# Nanobody substitutions at the surface of RelE

The target was the addiction module toxin RelE from Bacteria candidate phyla, possibly a single domain of the full protein. Its site combined a helical face, neighbouring loops and a few strand residues. All structures and binding outcomes here were computed, and none came from an experiment.

Target sequence: MAKFREVFEHPEFKRDKKQLTKRFRTLEDDLDNLINYSIYSYHKCNIDNKGIFRIPGLGFENPPVYKVRKFACKALKGKGAQTGLRLIYAYLKDEDRIELVEIYFKEKQSTECDKGRIKRRYFESV

Starting nanobody: QVQLQESGGGLVQAGGSLRLSCAASGSISEGQQAGWYRQAPGKQREFVAISNDEQTYYAGSVKGRFTISRDNAKNTVYLQMNSLEPEDTAVYYCNVIVDFQAYWGQGTQVTVSA

This is the structural model for those sequences.
């Protein structure tokens, strides 16, 4: 089966996932499906699914960092699935590696990803 | 909540053709990703073809022989398989992505005899 060579979870992401799984019990399976069938098709098959966006303005180009919007979770069905979970990840093309950075539930219209976390991982690593 | 049913599989001689159909119980919106995967005995499920109405991607082993298409008015996805080879023998699965959730059919058997 075609998959990324590696899917790595940063420590902060593991914490996010653990907390959200208490609320969204199918989250692990939903993430696996998202990675294997949507993130994979976006990067490896050039299929634009209209919900994955590169994050601009981070001050570095490599690795590129992406946001998945409108990520549905089976536990969210009927309660605003289109506005719910957000996933932040980096794609390291040369390593064929996905690095999961942040997952959060958008409680309010103003809820946004933590760009400081992204920059600390990739901009401050030197 | 999306139910998929594949049909059109069967036994065919090498060099022959088959057309697979995948009927969806819910609407397939314009631009939604749909695709075909296959699984041969003792092997893992593998990618065959993916489309979102604007873009299409094929596995190297089927490119030029297989064509994915869809009729959104009928909520149906198709796979036209030409120049079939014994190595194409597998259970073929239809897949649709709705809000980044994957939905699968139960599969249809394709057997290609030498």

Numbering is sequential along each chain, not by an antibody scheme. In the starting model, the binder's CDR3 loop lay between the target's helix and Ala72, while CDR1 and CDR2 met the loop around target Ile47. Each design was built on the running best, initially the starting nanobody.

## The Ile47 loop and the CDR3 pocket

With Asn52 changed to Asp in CDR2, the binder was predicted to grip the target far more loosely than the running best. Asn52 had rested against target Ile47 and hydrogen-bonded to the backbone of Asp48, whereas the variant could not be placed reliably. Repulsion between the new carboxylate and target Asp48 was a plausible cause.

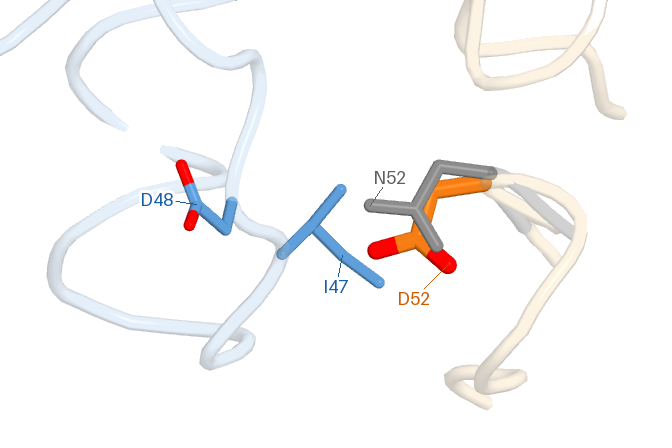
Asn52 to Asp, overlaid on the earlier pose, with the old side chain gray, the new one orange and target Ile47 and Asp48 blue. Throughout, dashed lines are the polar contacts of just the one model drawn; the discussion ignores those that don't recur across predictions.

Predicted binding strength for Phe100 to Met, in CDR3, was higher than for the running best. Both side chains occupied a pocket lined by target Leu34, Ser38, Asn49, Gly51, Ile52, Val68 and Phe71, but Met100 added a backbone hydrogen bond to Ser38. Binder Ile97 also reached target Asn49, although binder Gln33 and Asn52 lost bonds to the target backbone. Flexible methionine may have fitted this largely nonpolar pocket better than a rigid ring. The substitution was carried forward.

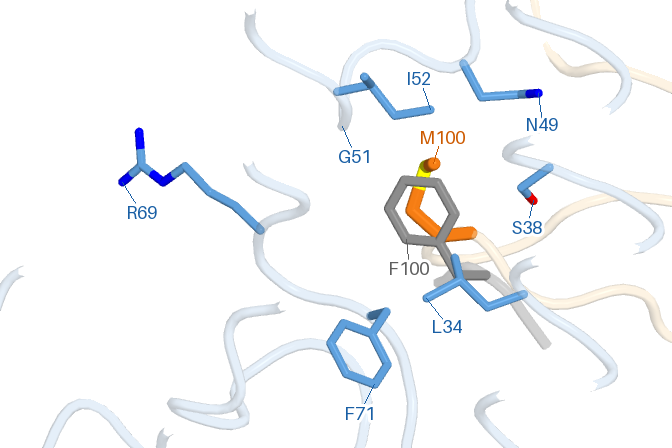
Phe100 to Met among target Leu34, Ser38, Ile52 and Phe71.

Computed against the running best, Ala102 to Phe in CDR3 was negative for binding. Alanine had touched target Tyr37 and bonded through its backbone to target Asn33. The ring contacted both, plus Leu34, but that hydrogen bond disappeared, as did the backbone bond between binder Asp99 and target Ala72. Despite gains in CDR1 and CDR2, the bulk probably unsettled CDR3.

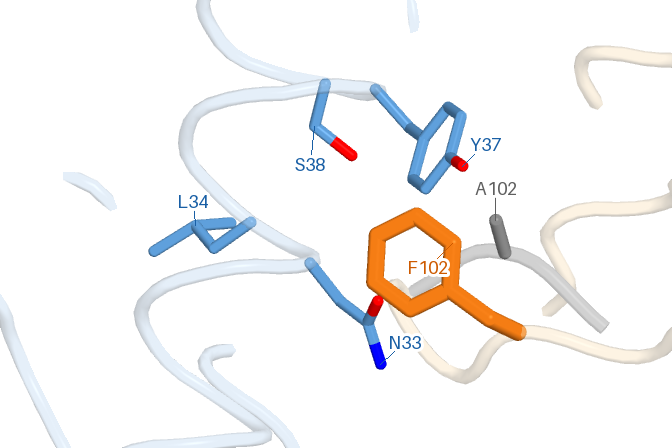
Ala102 to Phe beside target Asn33, Leu34 and Tyr37.

Once Asn52 was changed to Tyr, the modelled grip was looser than that of the running best. Tyrosine kept the contact with target Ile47 and added contact and a hydrogen bond with Asp48. However, binder Ile50 lost target Ile47 and binder Met100 no longer pressed against target Ser38, suggesting that the ring was accommodated at a cost elsewhere.

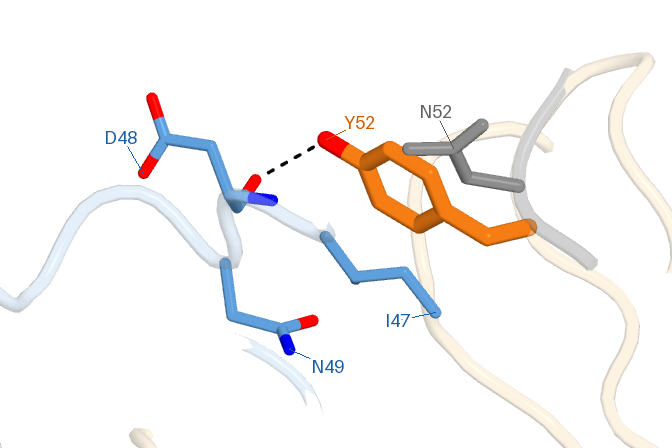
Asn52 to Tyr beside target Ile47, Asp48 and Asn49.

## CDR3 along the helix

Binding for Ala102 to Lys was predicted to be much weaker than for the running best. Alanine's contacts with target Asn33 and Tyr37 gave way to a complex with no dependable arrangement. Together with the phenylalanine result, this suggested little room against the helix for a large side chain, charged or not.

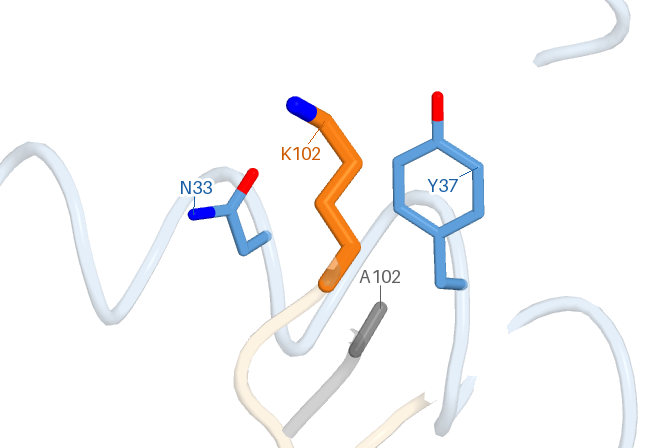
Ala102 to Lys near target Asn33 and Tyr37.

The computed outcome of combining Gln55 to Tyr, Met100 to Phe and Ala102 to Met was strongly negative against the running best. Previously, Gln55 in CDR2 had grazed target Asn46 and Ile47, Met100 had filled the pocket, and Ala102 had sat against target Tyr37. The variant had no trustworthy placement. Both CDR3 changes were suspects given the earlier designs, but their effects could not be separated from that of Tyr55.

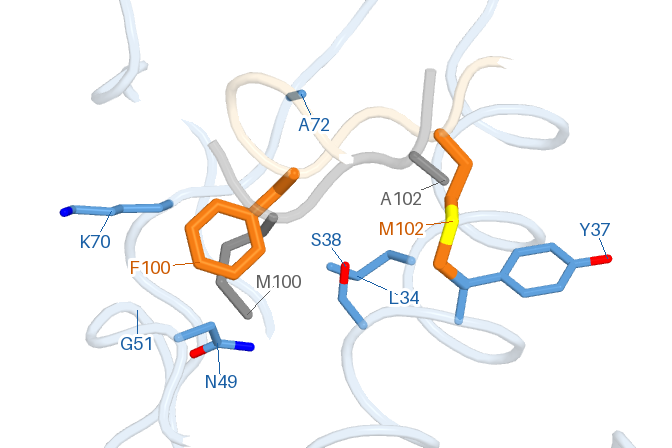
Met100 to Phe and Ala102 to Met near target Leu34, Tyr37, Ser38 and Asn49.

With Gln101 changed to Pro in CDR3, the binder was expected to hold far more loosely than the running best. Glutamine had hydrogen-bonded to the backbones of target Asp30 and Ala72 and leaned on Asn33. Proline retained only a contact with Ala72. It cannot donate hydrogen bonds and it restricts the backbone, and either property could have explained the loss.

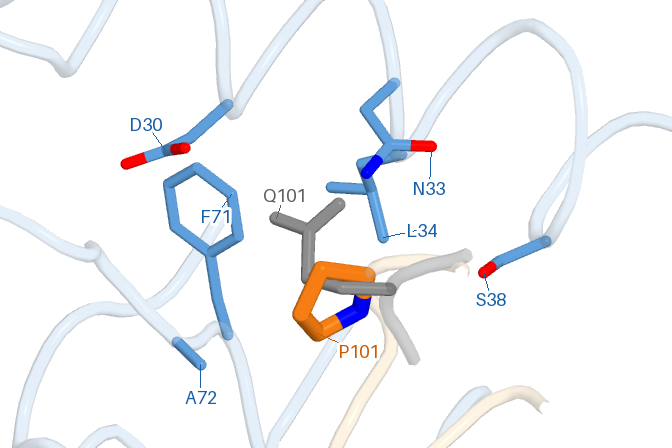
Gln101 to Pro with target Asp30, Asn33 and Ala72.

Modelled binding strength for Gln33 to Thr, Met100 to Tyr and Gln101 to Val together was far below the running best. Gln33 in CDR1 had hydrogen-bonded to target Ser41 and Asn49, while Met100 held the pocket and Gln101 bridged target Asp30 and Ala72. No reliable binding mode emerged. Shortening both glutamines and bringing a hydroxyl to the pocket could each have contributed.

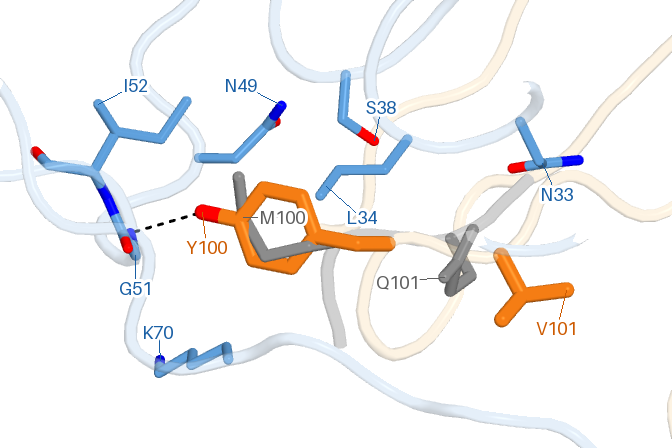
Met100 to Tyr and Gln101 to Val near target Asn33, Leu34, Ser38 and Ile52.

## The edges near Cys45 and Ala72

Computed against the running best, Tyr57 to Val in CDR2 was flat for binding. Valine preserved tyrosine's contact with target Cys45 and also reached Ile47. An aromatic ring appeared unnecessary here, but the substitution was not kept.

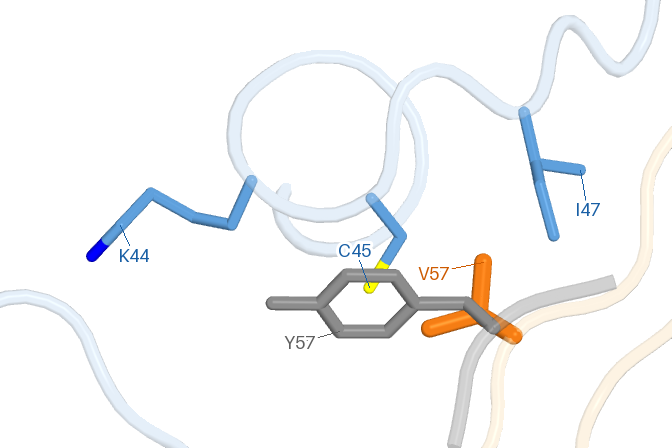
Tyr57 to Val beside target Lys44, Cys45 and Ile47.

After Asp99 was changed to Met in CDR3, the predicted grip was about as tight as that of the running best, which stayed in place. The residue traded contact with target Ala81 for contact with Ala72, and its backbone-to-backbone hydrogen bond with Ala72 persisted. This position seemed to work mainly through its main chain.

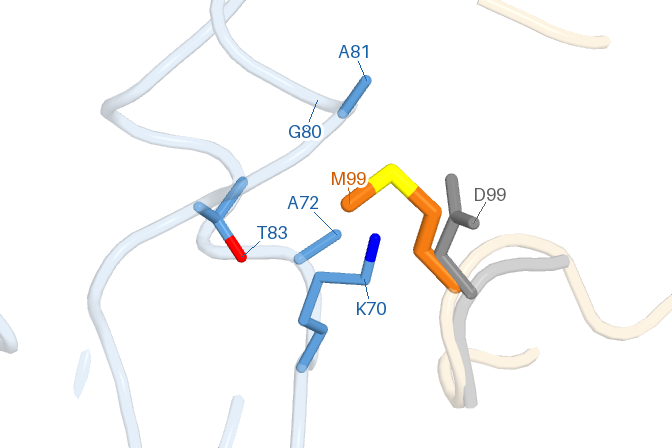
Asp99 to Met near target Lys70, Ala72 and Ala81.

Predicted binding strength for Tyr57 to Phe was level with the running best. Either ring lay against target Cys45, so the hydroxyl apparently contributed little. The running best retained tyrosine.

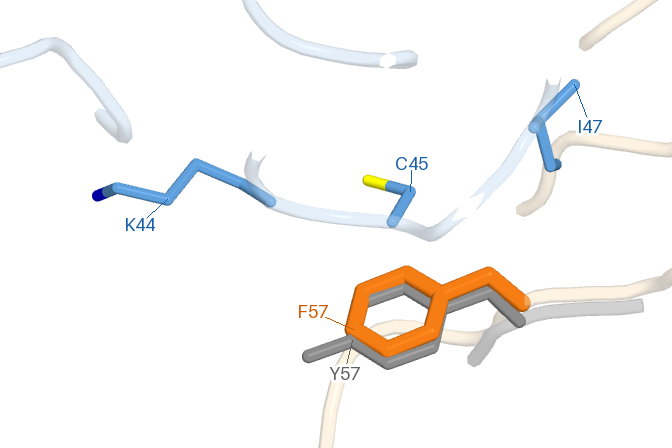
Tyr57 to Phe beside target Lys44, Cys45 and Ile47.

The combined CDR2 substitutions Ser51 to Ala, Asn52 to Met and Tyr57 to Leu were computed to be strongly negative against the running best. Position 51 lost its faint contact with target Ile47, and Leu57 still met Cys45. Met52 spread beyond target Ile47 to Asp48, Asn49 and Lys50, while binder Gln33 lost Ile47 and binder Ile97 lost Asn49. Methionine may have crowded its neighbours away from this loop, although no design tested it alone.

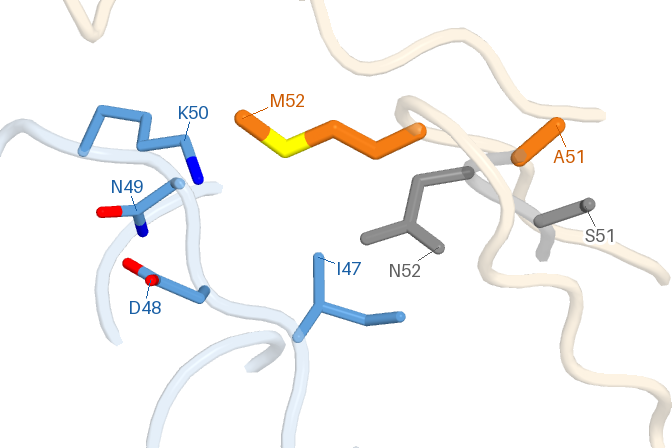
Asn52 to Met and Ser51 to Ala beside target Ile47, Asp48, Asn49 and Lys50.

With Gln55 changed to Arg, the binder was predicted to grip more tightly than the running best. Glutamine had only brushed target Asn46 and Ile47, whereas arginine settled against Asn46 and hydrogen-bonded to its backbone. Its longer reach and hydrogen-bond donors probably suited this loop. The design became the running best.

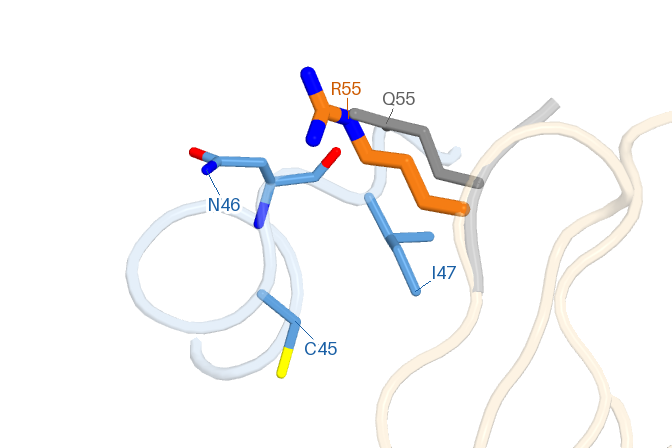
Gln55 to Arg with target Cys45, Asn46 and Ile47.

## Around Asn49 and the rim of the site

Binding strength for Ile97 to Leu, in CDR3, was modelled as lower than for the running best. The side chain's contact moved from target Asn49 to Ser38. Binder Gln33 also lost its hydrogen bond to Asn49, and binder Gln101 lost one to the backbone of target Leu34. Since the two residues are isomers, the position of the branch seemed to matter more than size.

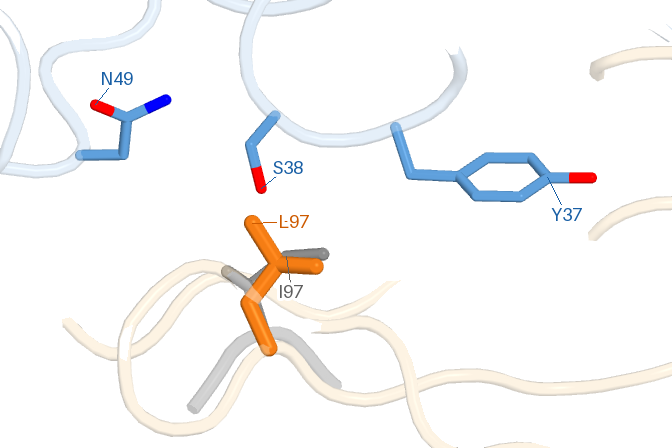
Ile97 to Leu near target Tyr37, Ser38 and Asn49.

Computed together against the running best, Ile50 to Thr, Tyr57 to Phe and Asp99 to Arg were positive for binding, and all three were carried forward. In CDR2, Thr50 only skimmed target Cys45 and Ile47, where isoleucine had rested on Ile47, and Phe57 stayed against Cys45. Arg99 kept the backbone bond to target Ala72 but not the packing there. These contacts did not explain the gain. Phe57 alone had been neutral earlier, and neither other substitution was isolated.

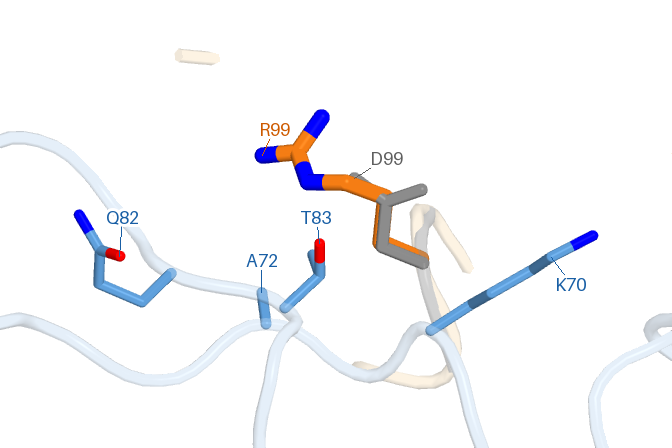
Asp99 to Arg near target Lys70, Ala72, Gln82 and Thr83.

Once Gly31 to Thr, Gln33 to Pro and Ala102 to Pro were made, the expected grip was far looser than that of the running best. In CDR1, Thr31 grazed target Asp48, where glycine had made no lasting contact. Pro33 touched target Ile47 and Asn49 but lacked glutamine's hydrogen bonds to Ser41 and Asn49. Pro102 stayed against the helix without the backbone bond to target Asn33. Lost hydrogen bonding was a likely cause, though no single substitution could be blamed.

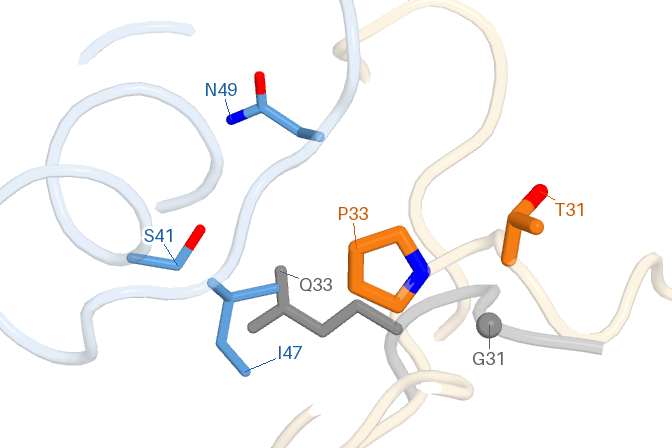
Gln33 to Pro and Gly31 to Thr with target Ser41, Ile47 and Asn49.

Predicted binding for Ile97 to Leu, now made on the updated sequence, was lower than for the running best. Leucine again left target Asn49, this time for target Tyr37 and Ser38, and binder Gln101 lost its packing against target Leu34. The repeat supported the inference that isoleucine's shape suited the space beside Asn49.

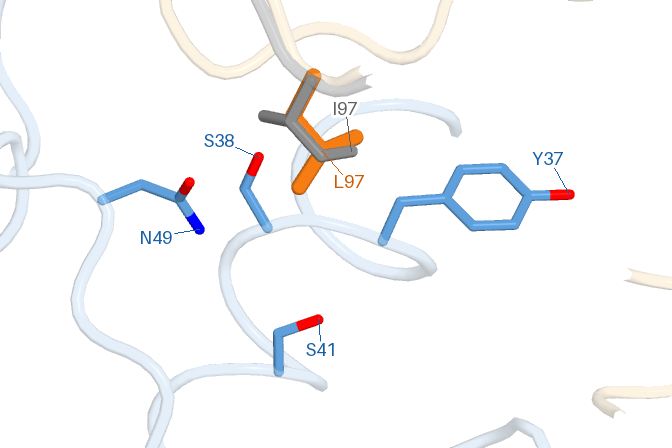
Ile97 to Leu among target Tyr37, Ser38, Ser41 and Asn49.

The computed outcome for Glu30 to Ser, in CDR1, was flat against the running best. Neither residue made a persistent contact with the target, which probably explained why removing the charge mattered so little. The substitution was not kept.

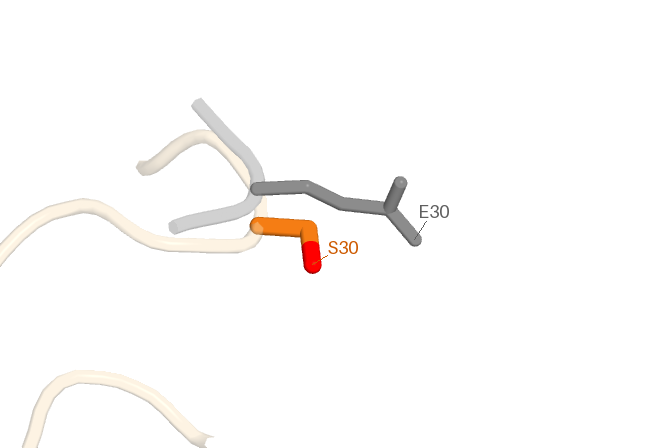
Glu30 to Ser, with no target residue near enough to be drawn.

## The whole interface

The best design overall carried Ile50 to Thr, Gln55 to Arg, Tyr57 to Phe, Asp99 to Arg and Phe100 to Met. It was predicted to bind far better than the starting nanobody, and its interface was modelled with confidence.

Final nanobody: QVQLQESGGGLVQAGGSLRLSCAASGSISEGQQAGWYRQAPGKQREFVATSNDERTFYAGSVKGRFTISRDNAKNTVYLQMNSLEPEDTAVYYCNVIVRMQAYWGQGTQVTVSA

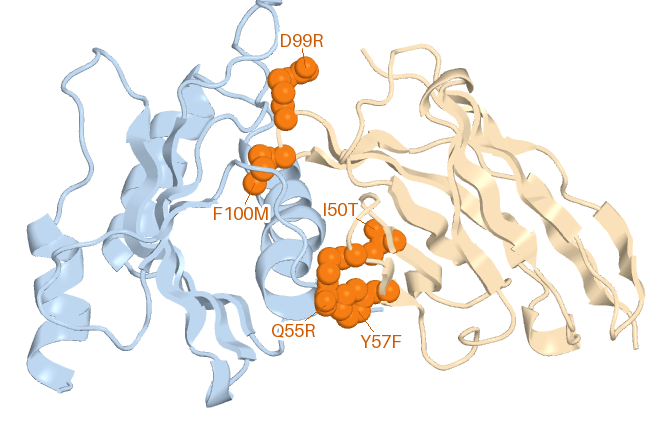
The final complex, with the target pale blue, the binder pale orange and side chains that differ from the start as orange spheres.

The predictions favored a binder centred on CDR3. Position 100 did best with flexible, nonpolar methionine in the pocket formed by target Leu34, Ile52 and Phe71. Around it, the models preferred glutamine at 101 to hydrogen-bond with the target backbone, small alanine at 102 against the helix, and isoleucine at 97 beside target Asn49. Binder Gln33 supplied hydrogen bonds to target Ser41 and Asn49, though it was only changed in combination. The binder's framework residues Tyr37 and Trp104 lay against target Tyr37 and were never varied.

In CDR2, the predictions favored compact, neutral asparagine at 52 and long arginine at 55, reaching target Asn46. Position 57 accepted either an aromatic ring or valine against target Cys45, and position 99 accepted very different side chains while its backbone held target Ala72.

The models argued against bulk at 102, an acid or a large ring at 52, leucine at 97, and proline where the binder donated hydrogen bonds. Extra contacts at one position did not improve predicted binding when they came with crowding at 52 or 102.